# Fitting a nanobody to a TumE family protein

A tryptophan sits on a short strand of the target, its broad indole ring part of a site that also takes in neighboring helices. The target is a TumE family toxin-antitoxin protein from Gammaproteobacteria, and the binder is a nanobody. All structures and binding outcomes here were computed, not measured.

Target sequence: MNPDQGMENLLEMNGWIIQQERGYWVRLEAWRVEPSEHIPHGIRYNLTLHDHHNQRLMGFDNAHVPKAGRKRGYKGRIVEYDHQHTDMNCKGEPYCFESPAQLIEDFWTAVDDCLKKHGVIG

Starting nanobody: QVQLQESGGGLVQAGGSLRLSCAASRSNFEILMTNWYRQPPGMQRELVATIFLSGGTDYADSVKGRFTISRDRARNTVYLQMNSLKPEDTGVYYCNAIAKSLETGLLYAYWGQGTQVTVSS

Here is the predicted structure of the unmutated complex.
């Protein structure tokens, strides 16, 4: 994998609205920030799925502090605060950012699962 | 609405080759970033290969050196060339792609319906 290409592709998708069946739609937001202890990969992102009434159904973002950290000894020095939301009323779950390509793949898999759950696709 | 169509699957002997294709069902859409997944019998779907907007590629470790993903922009088709096939490569192969409407500029993301690949020993 070329990490520069994966990063460049994610940033290029910033502001994209991607249509789904039955008027559902996806919004992709991603931008570069100064790397920090909480965002060591230097990317802010907000990837969301909406229904035909523009209600958010799920999303991946890194604006939240992970609530699971009790076994983090060594990992506690580098903490990723990425979350995914898997339904309309979901609690945020920790998400381990590995790469921009993996983030995009995981998000589309979650979109597919959510659309199936809501009967939008088979 | 656009559907993705996979083709090129089939039965092949171990060590053989197949070339899978992923194309939009309508010609007024441009295929962009594309993933190939496979689902082995009784197992979860797994990512096999990705071609990014830039043309860069990435592969699962299990297929590196044997599989090649490519995009032919003139034919608006993404291919997965699978060489040195093994029985463990057996499964249903799906493409998942972002497509752009040439008429509206709107972007869509779709899964294909899948194509069966069976590798006999």
């Amino acid at each position: 994998m070329n990490p520069d290409q994966g990063m460049e592709n994610l940033l290029e998708m910033n502001g994209w609205i991607i249509q789904q069946e039955r008027g559902y739609w996806v919004r992709l937001e991603a931008w570069r920030v100064e790397p920090s202890e909480h965002i060591p990969h230097g990317i802010r992102y907000n990837l969301t799925l909406h229904d035909h009434h523009n209600q958010r159904l799920m999303g991946f973002d890194n604006a939240h502090v992970p609530k699971a950290g009790r076994k983090r000894g060594y990992k506690g020095r580098i903490v990723e605060y990425d979350h995914q939301h898997t339904d309309m009323n979901c609690k945020g779950e920790p998400y381990c950012f590995e790469s921009p390509a993996q983030l995009i793949e995981d998000f589309w898999t979650a979109v597919d699962d959510c659309l199936k759950k809501h009967g939008v696709i088979g | 609405q656009v559907q993705l169509q996979e083709s090129g699957g089939g039965l092949v002997q171990a060590g053989g080759s197949l070339r899978l294709s992923c194309a939009a069902s309508r010609s007024n859409f441009e295929i962009l970033m594309t993933n190939w997944y496979r689902q082995p019998p009784g197992m979860q779907r797994e990512l096999v290969a990705t071609i990014f907007l830039s043309g860069g590629t990435d592969y699962a470790d299990s297929v590196k050196g044997r599989f090649t993903i490519s995009r032919d922009r003139a034919r608006n088709t993404v291919y997965l060339q699978m060489n040195s096939l093994k029985p463990e490569d057996t499964g249903v192969y799906y493409c998942n792609a972002i497509a752009k409407s040439l008429e509206t500029g709107l972007l869509y993301a779709y899964w294909g319906q899948g194509t069966q690949v069976t590798v006999s020993s």

Residues are numbered sequentially along each chain, without an antibody numbering scheme. At the start, the nanobody's CDR3 lay along the target's strand from Trp16 to Gln19, while CDR1, CDR2 and framework residues reached the helices. Each mutant was made from, and compared with, the working design, the best one up to that point.

## 1. Position 33

With tyrosine in place of Met33 in CDR1, predicted binding was reduced. The methionine had rested against the target's Ile104, whereas the mutant could not be placed with confidence. A rigid ring may fit less easily here than a flexible chain.

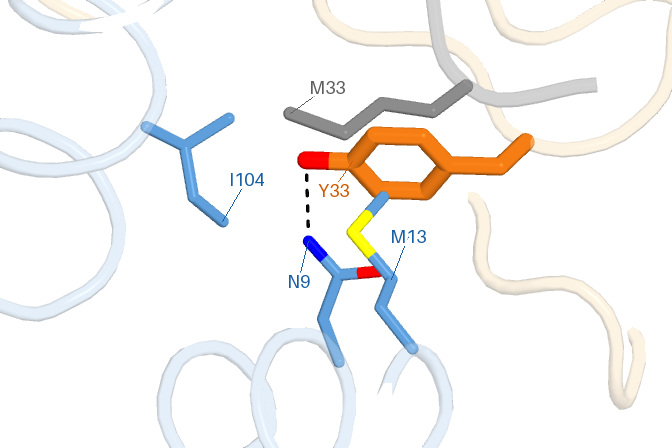
Tyrosine in place of Met33 near the target's Asn9, Met13 and Ile104, with the old side chain gray, the new one orange and target residues blue. Only one of the repeated predictions is pictured each time, with dashes for its possible hydrogen bonds; the description keeps to bonds found in a majority of the models.

## 2. Position 110

Arginine in place of Tyr110 in CDR3 left predicted binding essentially unchanged. The tyrosine had no stable partner, and the arginine formed a salt bridge with the target's Glu21. Such pairs often only repay the cost of shedding water.

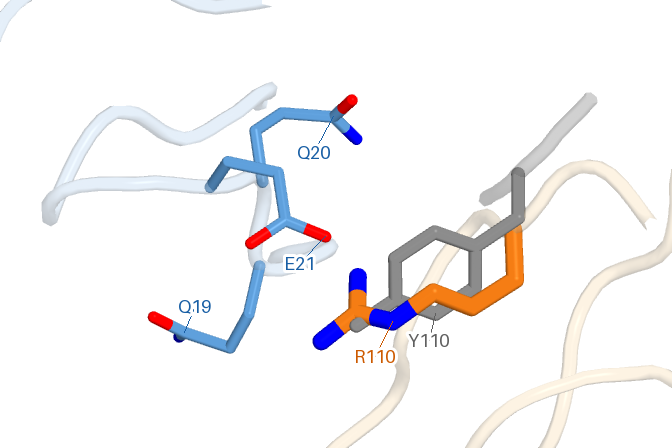
Arginine in place of Tyr110, with the target's Gln19, Gln20 and Glu21.

## 3. Position 52

Predicted affinity was about the same with leucine in place of Phe52 in CDR2. Either side chain leaned on the target's Asn9, and the binder's Leu53 gained a backbone hydrogen bond to Glu12. In this pose, a smaller hydrophobic group seemed sufficient.

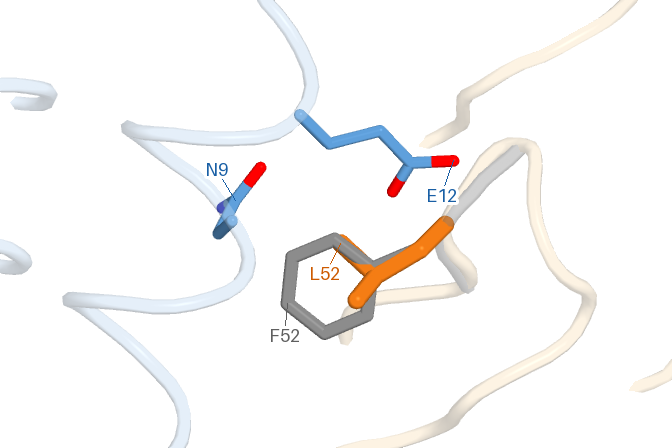
Leucine in place of Phe52 by the target's Asn9 and Glu12, the old binder overlaid on the new pose.

## 4. Position 109

Serine in place of Ala109 in CDR3 greatly improved predicted binding. The alanine had touched the target's Trp108, while the serine only grazed Ile18 and Gln19. The pose shifted, bringing the binder's Leu32 and Met33 onto the target's Trp16 and Phe52 onto Glu12, as Leu53 left Trp16. The gain probably came from this reseating more than from serine's own contacts. This became the working design.

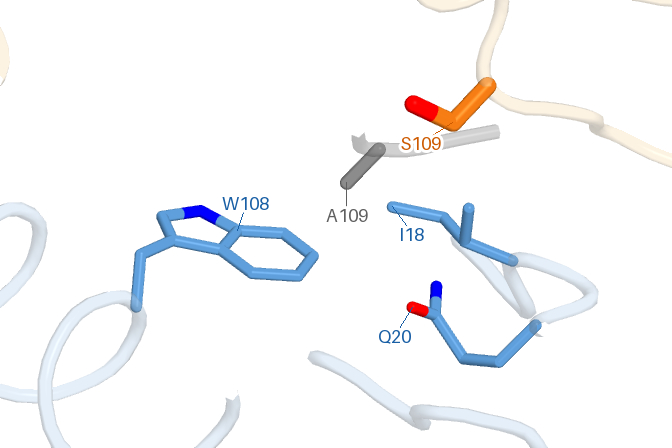
Serine in place of Ala109, with the target's Ile18, Gln20 and Trp108.

## 5. Position 107

Isoleucine in place of Leu107 in CDR3 made no real difference to predicted binding. Both isomers covered the target's Trp16 and Ile18 and kept a backbone hydrogen bond with Gln19, so this hydrophobic patch appeared to accept either shape.

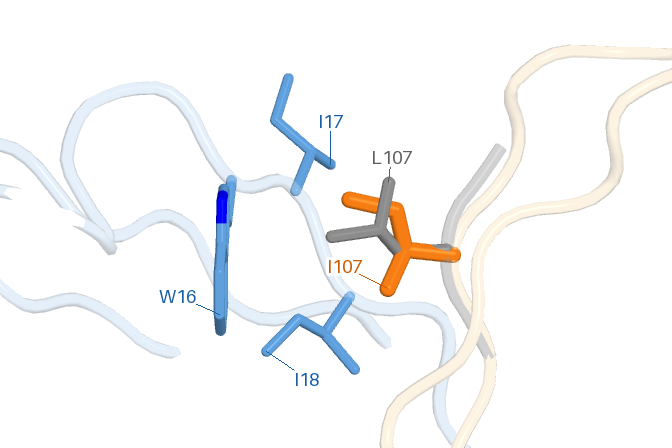
Isoleucine in place of Leu107, with the target's Trp16, Ile17 and Ile18.

## 6. Position 52

With tyrosine in place of Phe52, predicted affinity was far lower. The phenylalanine had been nestled among the target's Asn9, Glu12, Met13 and Trp16, but the mutant had no reliable pose. The added hydroxyl may have lacked room or a hydrogen-bonding partner.

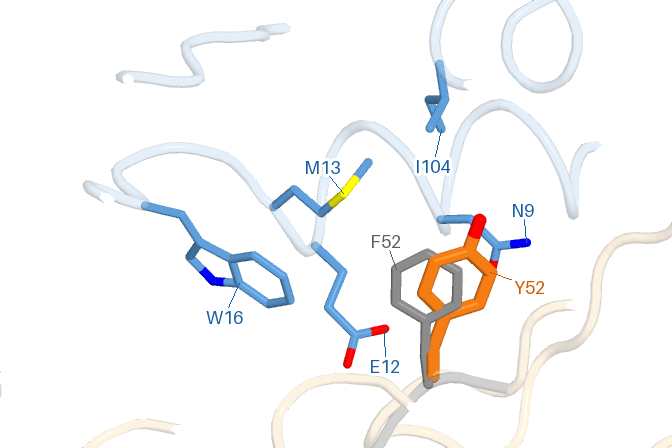
Tyrosine in place of Phe52, overlaid on the earlier pose, with the target's Asn9, Glu12, Met13, Trp16 and Ile104.

## 7. Positions 30, 58 and 102

Serine in place of both Glu30 and Asp58, with proline in place of Leu102, was disfavored by the calculation. Positions 30 and 102 made no lasting target contact before or after, and position 58 still only brushed the target's Asn9 and Ala101. The binder's Leu107 added a contact with Ile17. These contacts did not explain the loss.

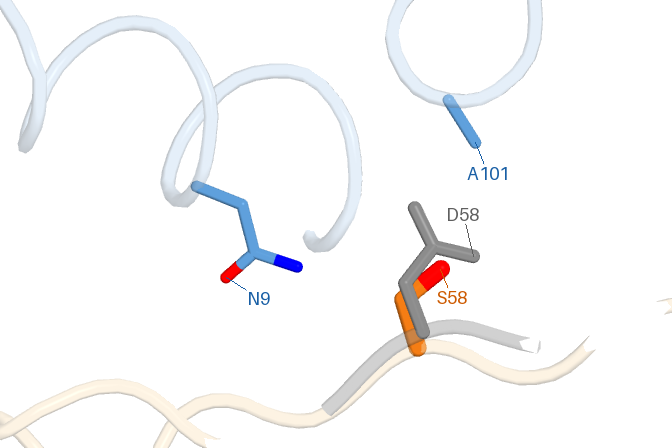
Serine in place of Asp58, with the target's Asn9 and Ala101.

## 8. Position 107

Phenylalanine in place of Leu107 reduced predicted binding. The ring retained the target's Trp16 and Ile18, along with the backbone bond to Gln19, and also reached Ile17. Wider contact did not help, perhaps because a flat ring suited the patch less than a branched chain.

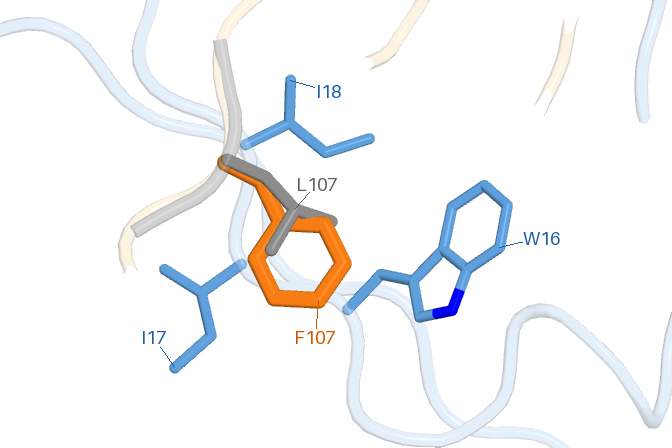
Phenylalanine in place of Leu107, with the target's Trp16, Ile17 and Ile18.

## 9. Positions 58, 106 and 107

Isoleucine in place of both Asp58 and Leu107, with valine in place of Leu106, gave higher predicted affinity. Where the aspartate had hardly met the target, Ile58 in CDR2 settled against the nonpolar Ala101 and Ile104. Position 106 still skimmed Gln19, and position 107 kept its partners.

Elsewhere, the binder's Met33 gained the target's Trp108, Leu47 gained Glu105, and Ser109 formed a backbone hydrogen bond with Gln19. Phe52 lost Trp16, and Thr57 lost a backbone bond to Asn9. Replacing a charge with a hydrophobic group at 58 is a plausible explanation, though that edit was never tested alone. All three edits entered the working design.

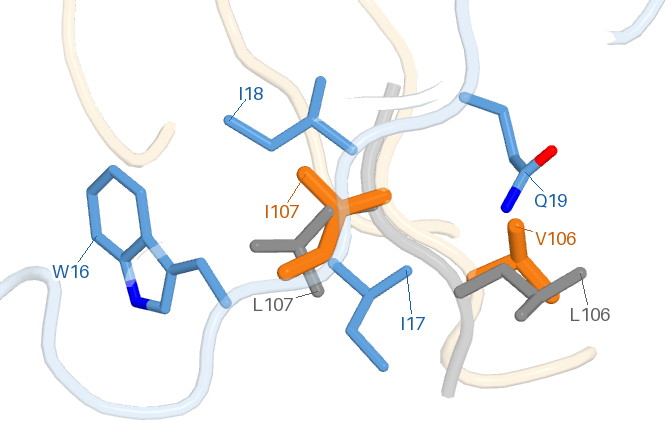
Isoleucine in place of Leu107 and valine in place of Leu106, with the target's Trp16, Ile17, Ile18 and Gln19.

## 10. Position 53

Predicted binding was reduced with valine in place of Leu53 in CDR2. Both residues made only glancing contact with the target's Glu12, leaving the cause unclear.

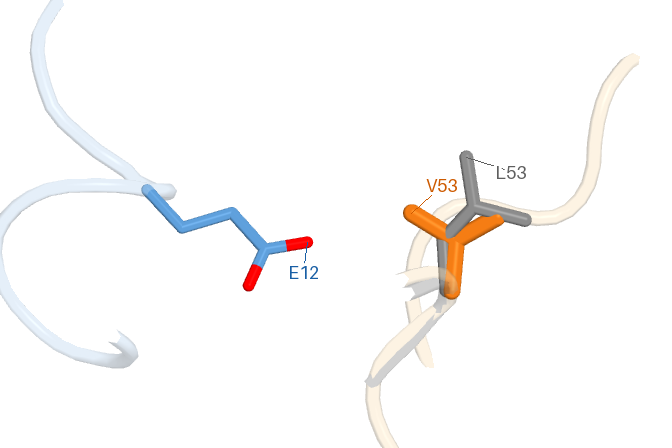
Valine in place of Leu53, beside the target's Glu12.

## 11. Positions 58 and 109

Tryptophan in place of Ile58, with glycine in place of Ser109, was strongly disfavored by the calculation. The tryptophan lay against the target's Glu105 instead of Ala101 and Ile104, and the binder's Met33 and Leu47 lost Trp108 and Glu105, respectively. Glycine kept the backbone bond to Gln19. The indole may have been too bulky, or the glycine may have loosened CDR3.

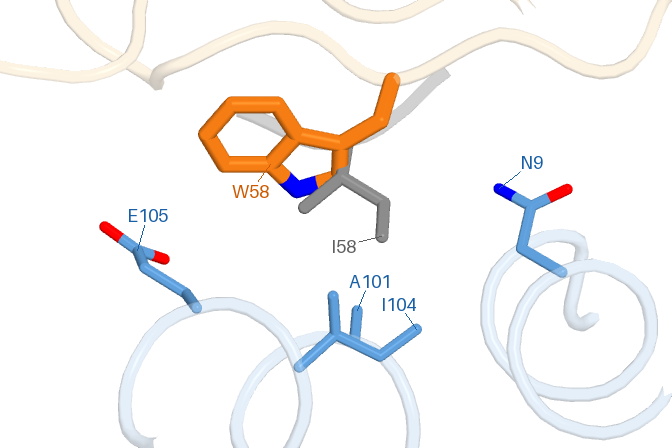
Tryptophan in place of Ile58, with the target's Asn9, Ala101, Ile104 and Glu105.

## 12. Positions 52, 57 and 98

Predicted affinity was lower with arginine in place of Phe52, tyrosine in place of Thr57 and phenylalanine in place of Ile98. Arg52 hydrogen-bonded to the target's Asn9 and reached Glu8, but gave up Met13. Tyr57 lost the threonine's faint contacts, while Phe98 in CDR3 added Trp108 to Trp16 and Ile18.

The pose moved, bringing the binder's Met33 and Thr50 to Asn9. Met33 left Trp108, Leu47 left Glu105, and the salt bridge from the binder's Arg45 to the target's Asp112 broke. The new contacts apparently could not make up for the lost ones.

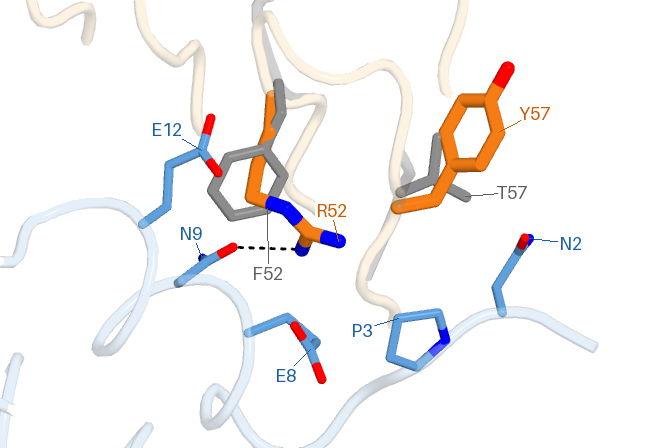
Arginine in place of Phe52 and tyrosine in place of Thr57, the old binder overlaid on the new pose, with the target's Asn2, Pro3, Glu8, Asn9 and Glu12.

## 13. Positions 52 and 56

Tyrosine in place of Phe52, with glutamate in place of Gly56, sharply reduced predicted binding. Glu56 turned marginal contacts into packing against the target's Gln5 and a hydrogen bond to Asn9. However, Tyr52 lost Glu12, the binder's Ser54 lost its hydrogen bonds to that residue, and Met33 lost Trp108. Tyrosine was the likelier cause, given its earlier result alone.

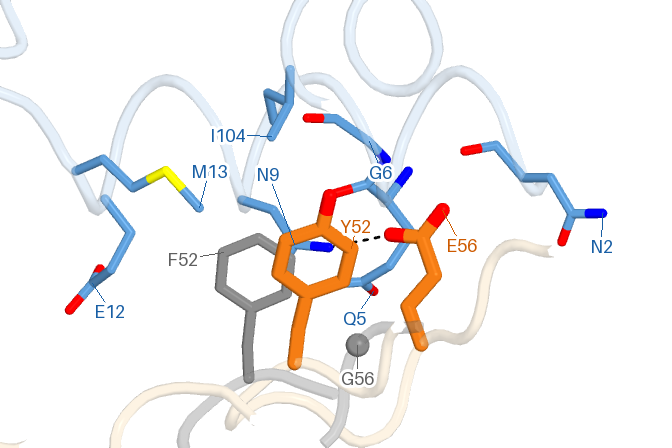
Tyrosine in place of Phe52 and glutamate in place of Gly56, with the target's Asn2, Gln5, Gly6, Asn9, Glu12, Met13 and Ile104.

## 14. Positions 52 and 98

With tyrosine in place of Phe52 and leucine in place of Ile98, predicted affinity was much lower. Both positions kept their partners, yet the pose shifted. The binder's Ile107 picked up the target's Ile17, while Met33, Arg45 and Leu47 let go of Trp108, Asp112 and Glu105. Accommodating the hydroxyl may have displaced the binder, although the leucine could have contributed.

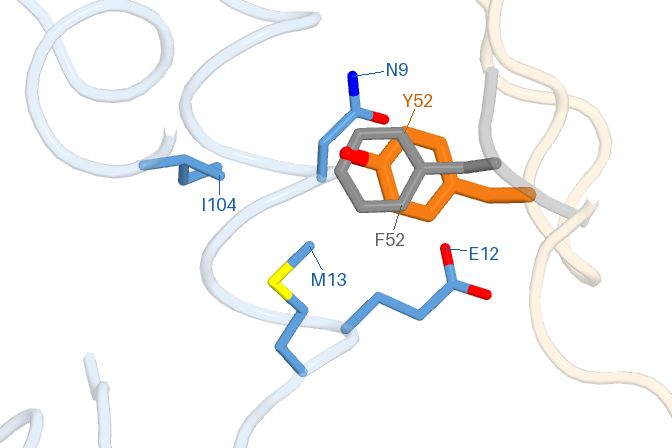
Tyrosine in place of Phe52, with the target's Asn9, Glu12, Met13 and Ile104.

## 15. Positions 52, 59 and 107

The calculation strongly disfavored leucine in place of Phe52, phenylalanine in place of Tyr59 and threonine in place of Ile107. Leu52 kept the ring's partners, and position 59 lost a slight touch on the target's Glu105. The binder's Thr57 and Ile58 gained contacts with Asn9. Thr107 held Ile18 and the Gln19 backbone but lost Trp16, suggesting it was too small and polar to cover the indole.

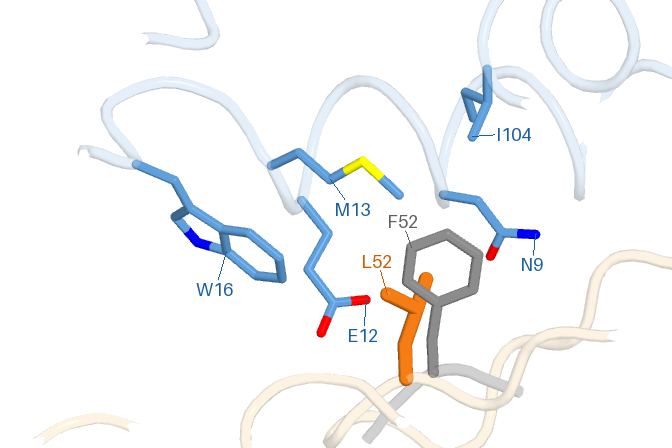
Leucine in place of Phe52, with the target's Asn9, Glu12, Met13, Trp16 and Ile104.

## 16. Positions 52 and 107

Leucine in place of Phe52 and threonine in place of Ile107 gave far lower predicted affinity, so a large drop did not require the edit at 59. Thr107 again missed the target's Trp16, and Leu52 lost Met13. Leucine had been neutral alone, which pointed toward the threonine, but that test predated the change of pose.

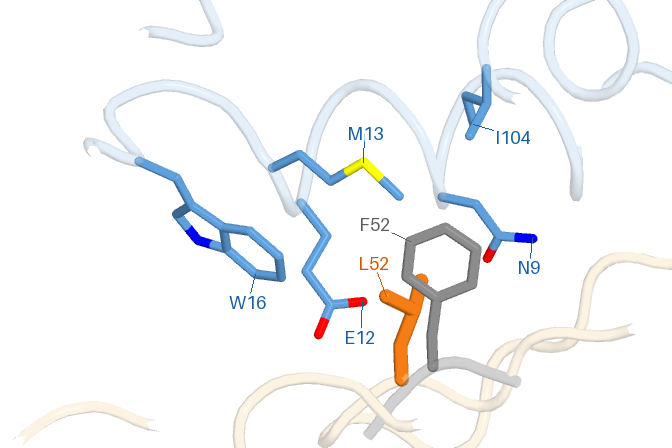
Leucine in place of Phe52, with the target's Asn9, Glu12, Met13, Trp16 and Ile104.

## 17. Positions 100 and 109

Glutamine in place of Lys100 in CDR3, with alanine in place of Ser109, improved predicted binding. Neither residue at 100 engaged the target consistently, and alanine preserved the backbone bond to the target's Gln19. The contacts offered no explanation, but serine's hydroxyl was evidently dispensable in this setting. Both edits were carried into the working design.

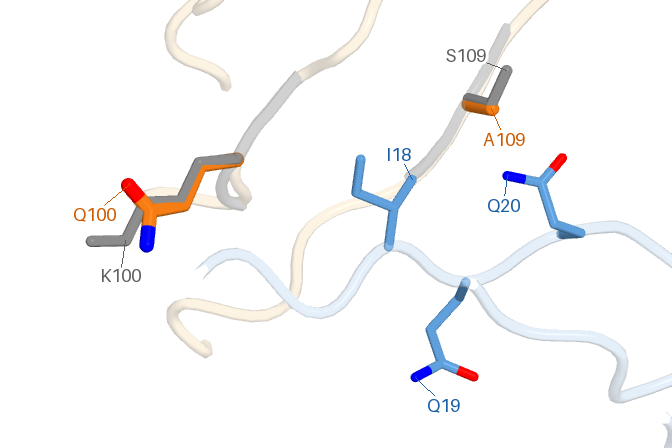
Alanine in place of Ser109 and glutamine in place of Lys100, with the target's Ile18, Gln19 and Gln20.

## 18. Positions 54, 98 and 107

Tyrosine in place of Ser54, serine in place of Ile98 and leucine in place of Ile107 reduced predicted binding. Tyr54 lay against the target's Glu12 and hydrogen-bonded to Asn9, giving up serine's bonds to Glu12. Ser98 kept Ile18 but lost Trp16, while Leu107 matched isoleucine's contacts. The binder's Phe52 traded Glu12 for Trp16, and Thr57 and Ile58 reached Asn9. Since the swap at 107 had been neutral before, the other edits were the likelier causes.

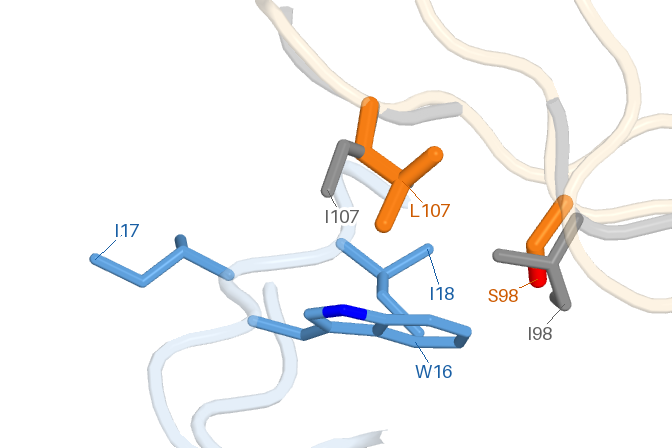
Leucine in place of Ile107 and serine in place of Ile98, with the target's Trp16, Ile17 and Ile18.

## What this target wants

The best design was mutant 17, which carried Ile58, Gln100, Val106 and Ile107, with position 109 back to alanine. Its interface was modelled with confidence, and its predicted binding was greatly improved over the start.

Final nanobody: QVQLQESGGGLVQAGGSLRLSCAASRSNFEILMTNWYRQPPGMQRELVATIFLSGGTIYADSVKGRFTISRDRARNTVYLQMNSLKPEDTGVYYCNAIAQSLETGVIYAYWGQGTQVTVSS

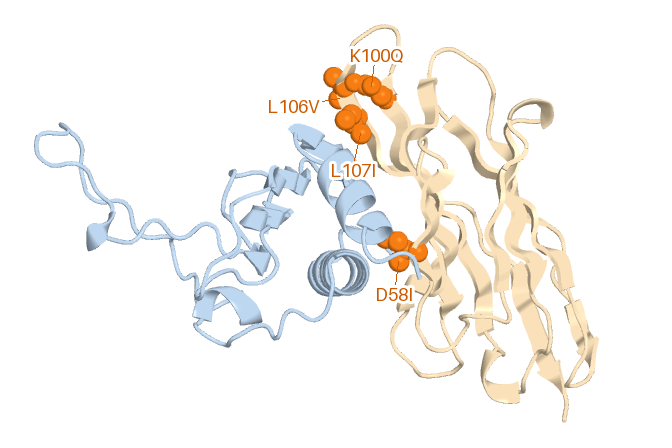
The final complex, with the target pale blue, the binder pale orange and side chains that differ from the start as orange spheres.

The predictions favor hydrophobic cover for the target's Trp16, supplied by the binder's Leu32, Met33, Ile98 and Ile107, with the last two also covering Ile18. Leucine or isoleucine suits 107, and a small alanine or serine suits 109. Both positions bond to Gln19 through their backbones.

On the helices, the favored arrangement has phenylalanine at 52 against the target's Asn9, Glu12, Met13 and Ile104, and a medium-sized hydrophobic residue at 58 against Ala101 and Ile104. Around them, the binder's Ser54 hydrogen-bonds to Glu12, Met33 meets Trp108, Leu47 meets Glu105 and Arg45 pairs with Asp112.

The calculations argue against tyrosine at 52 above all, and also against tyrosine at 33, valine at 53 and phenylalanine at 107. Tryptophan at 58, arginine at 52 and small polar residues at 98 or 107 look unfavorable too, though they were seen only alongside other edits.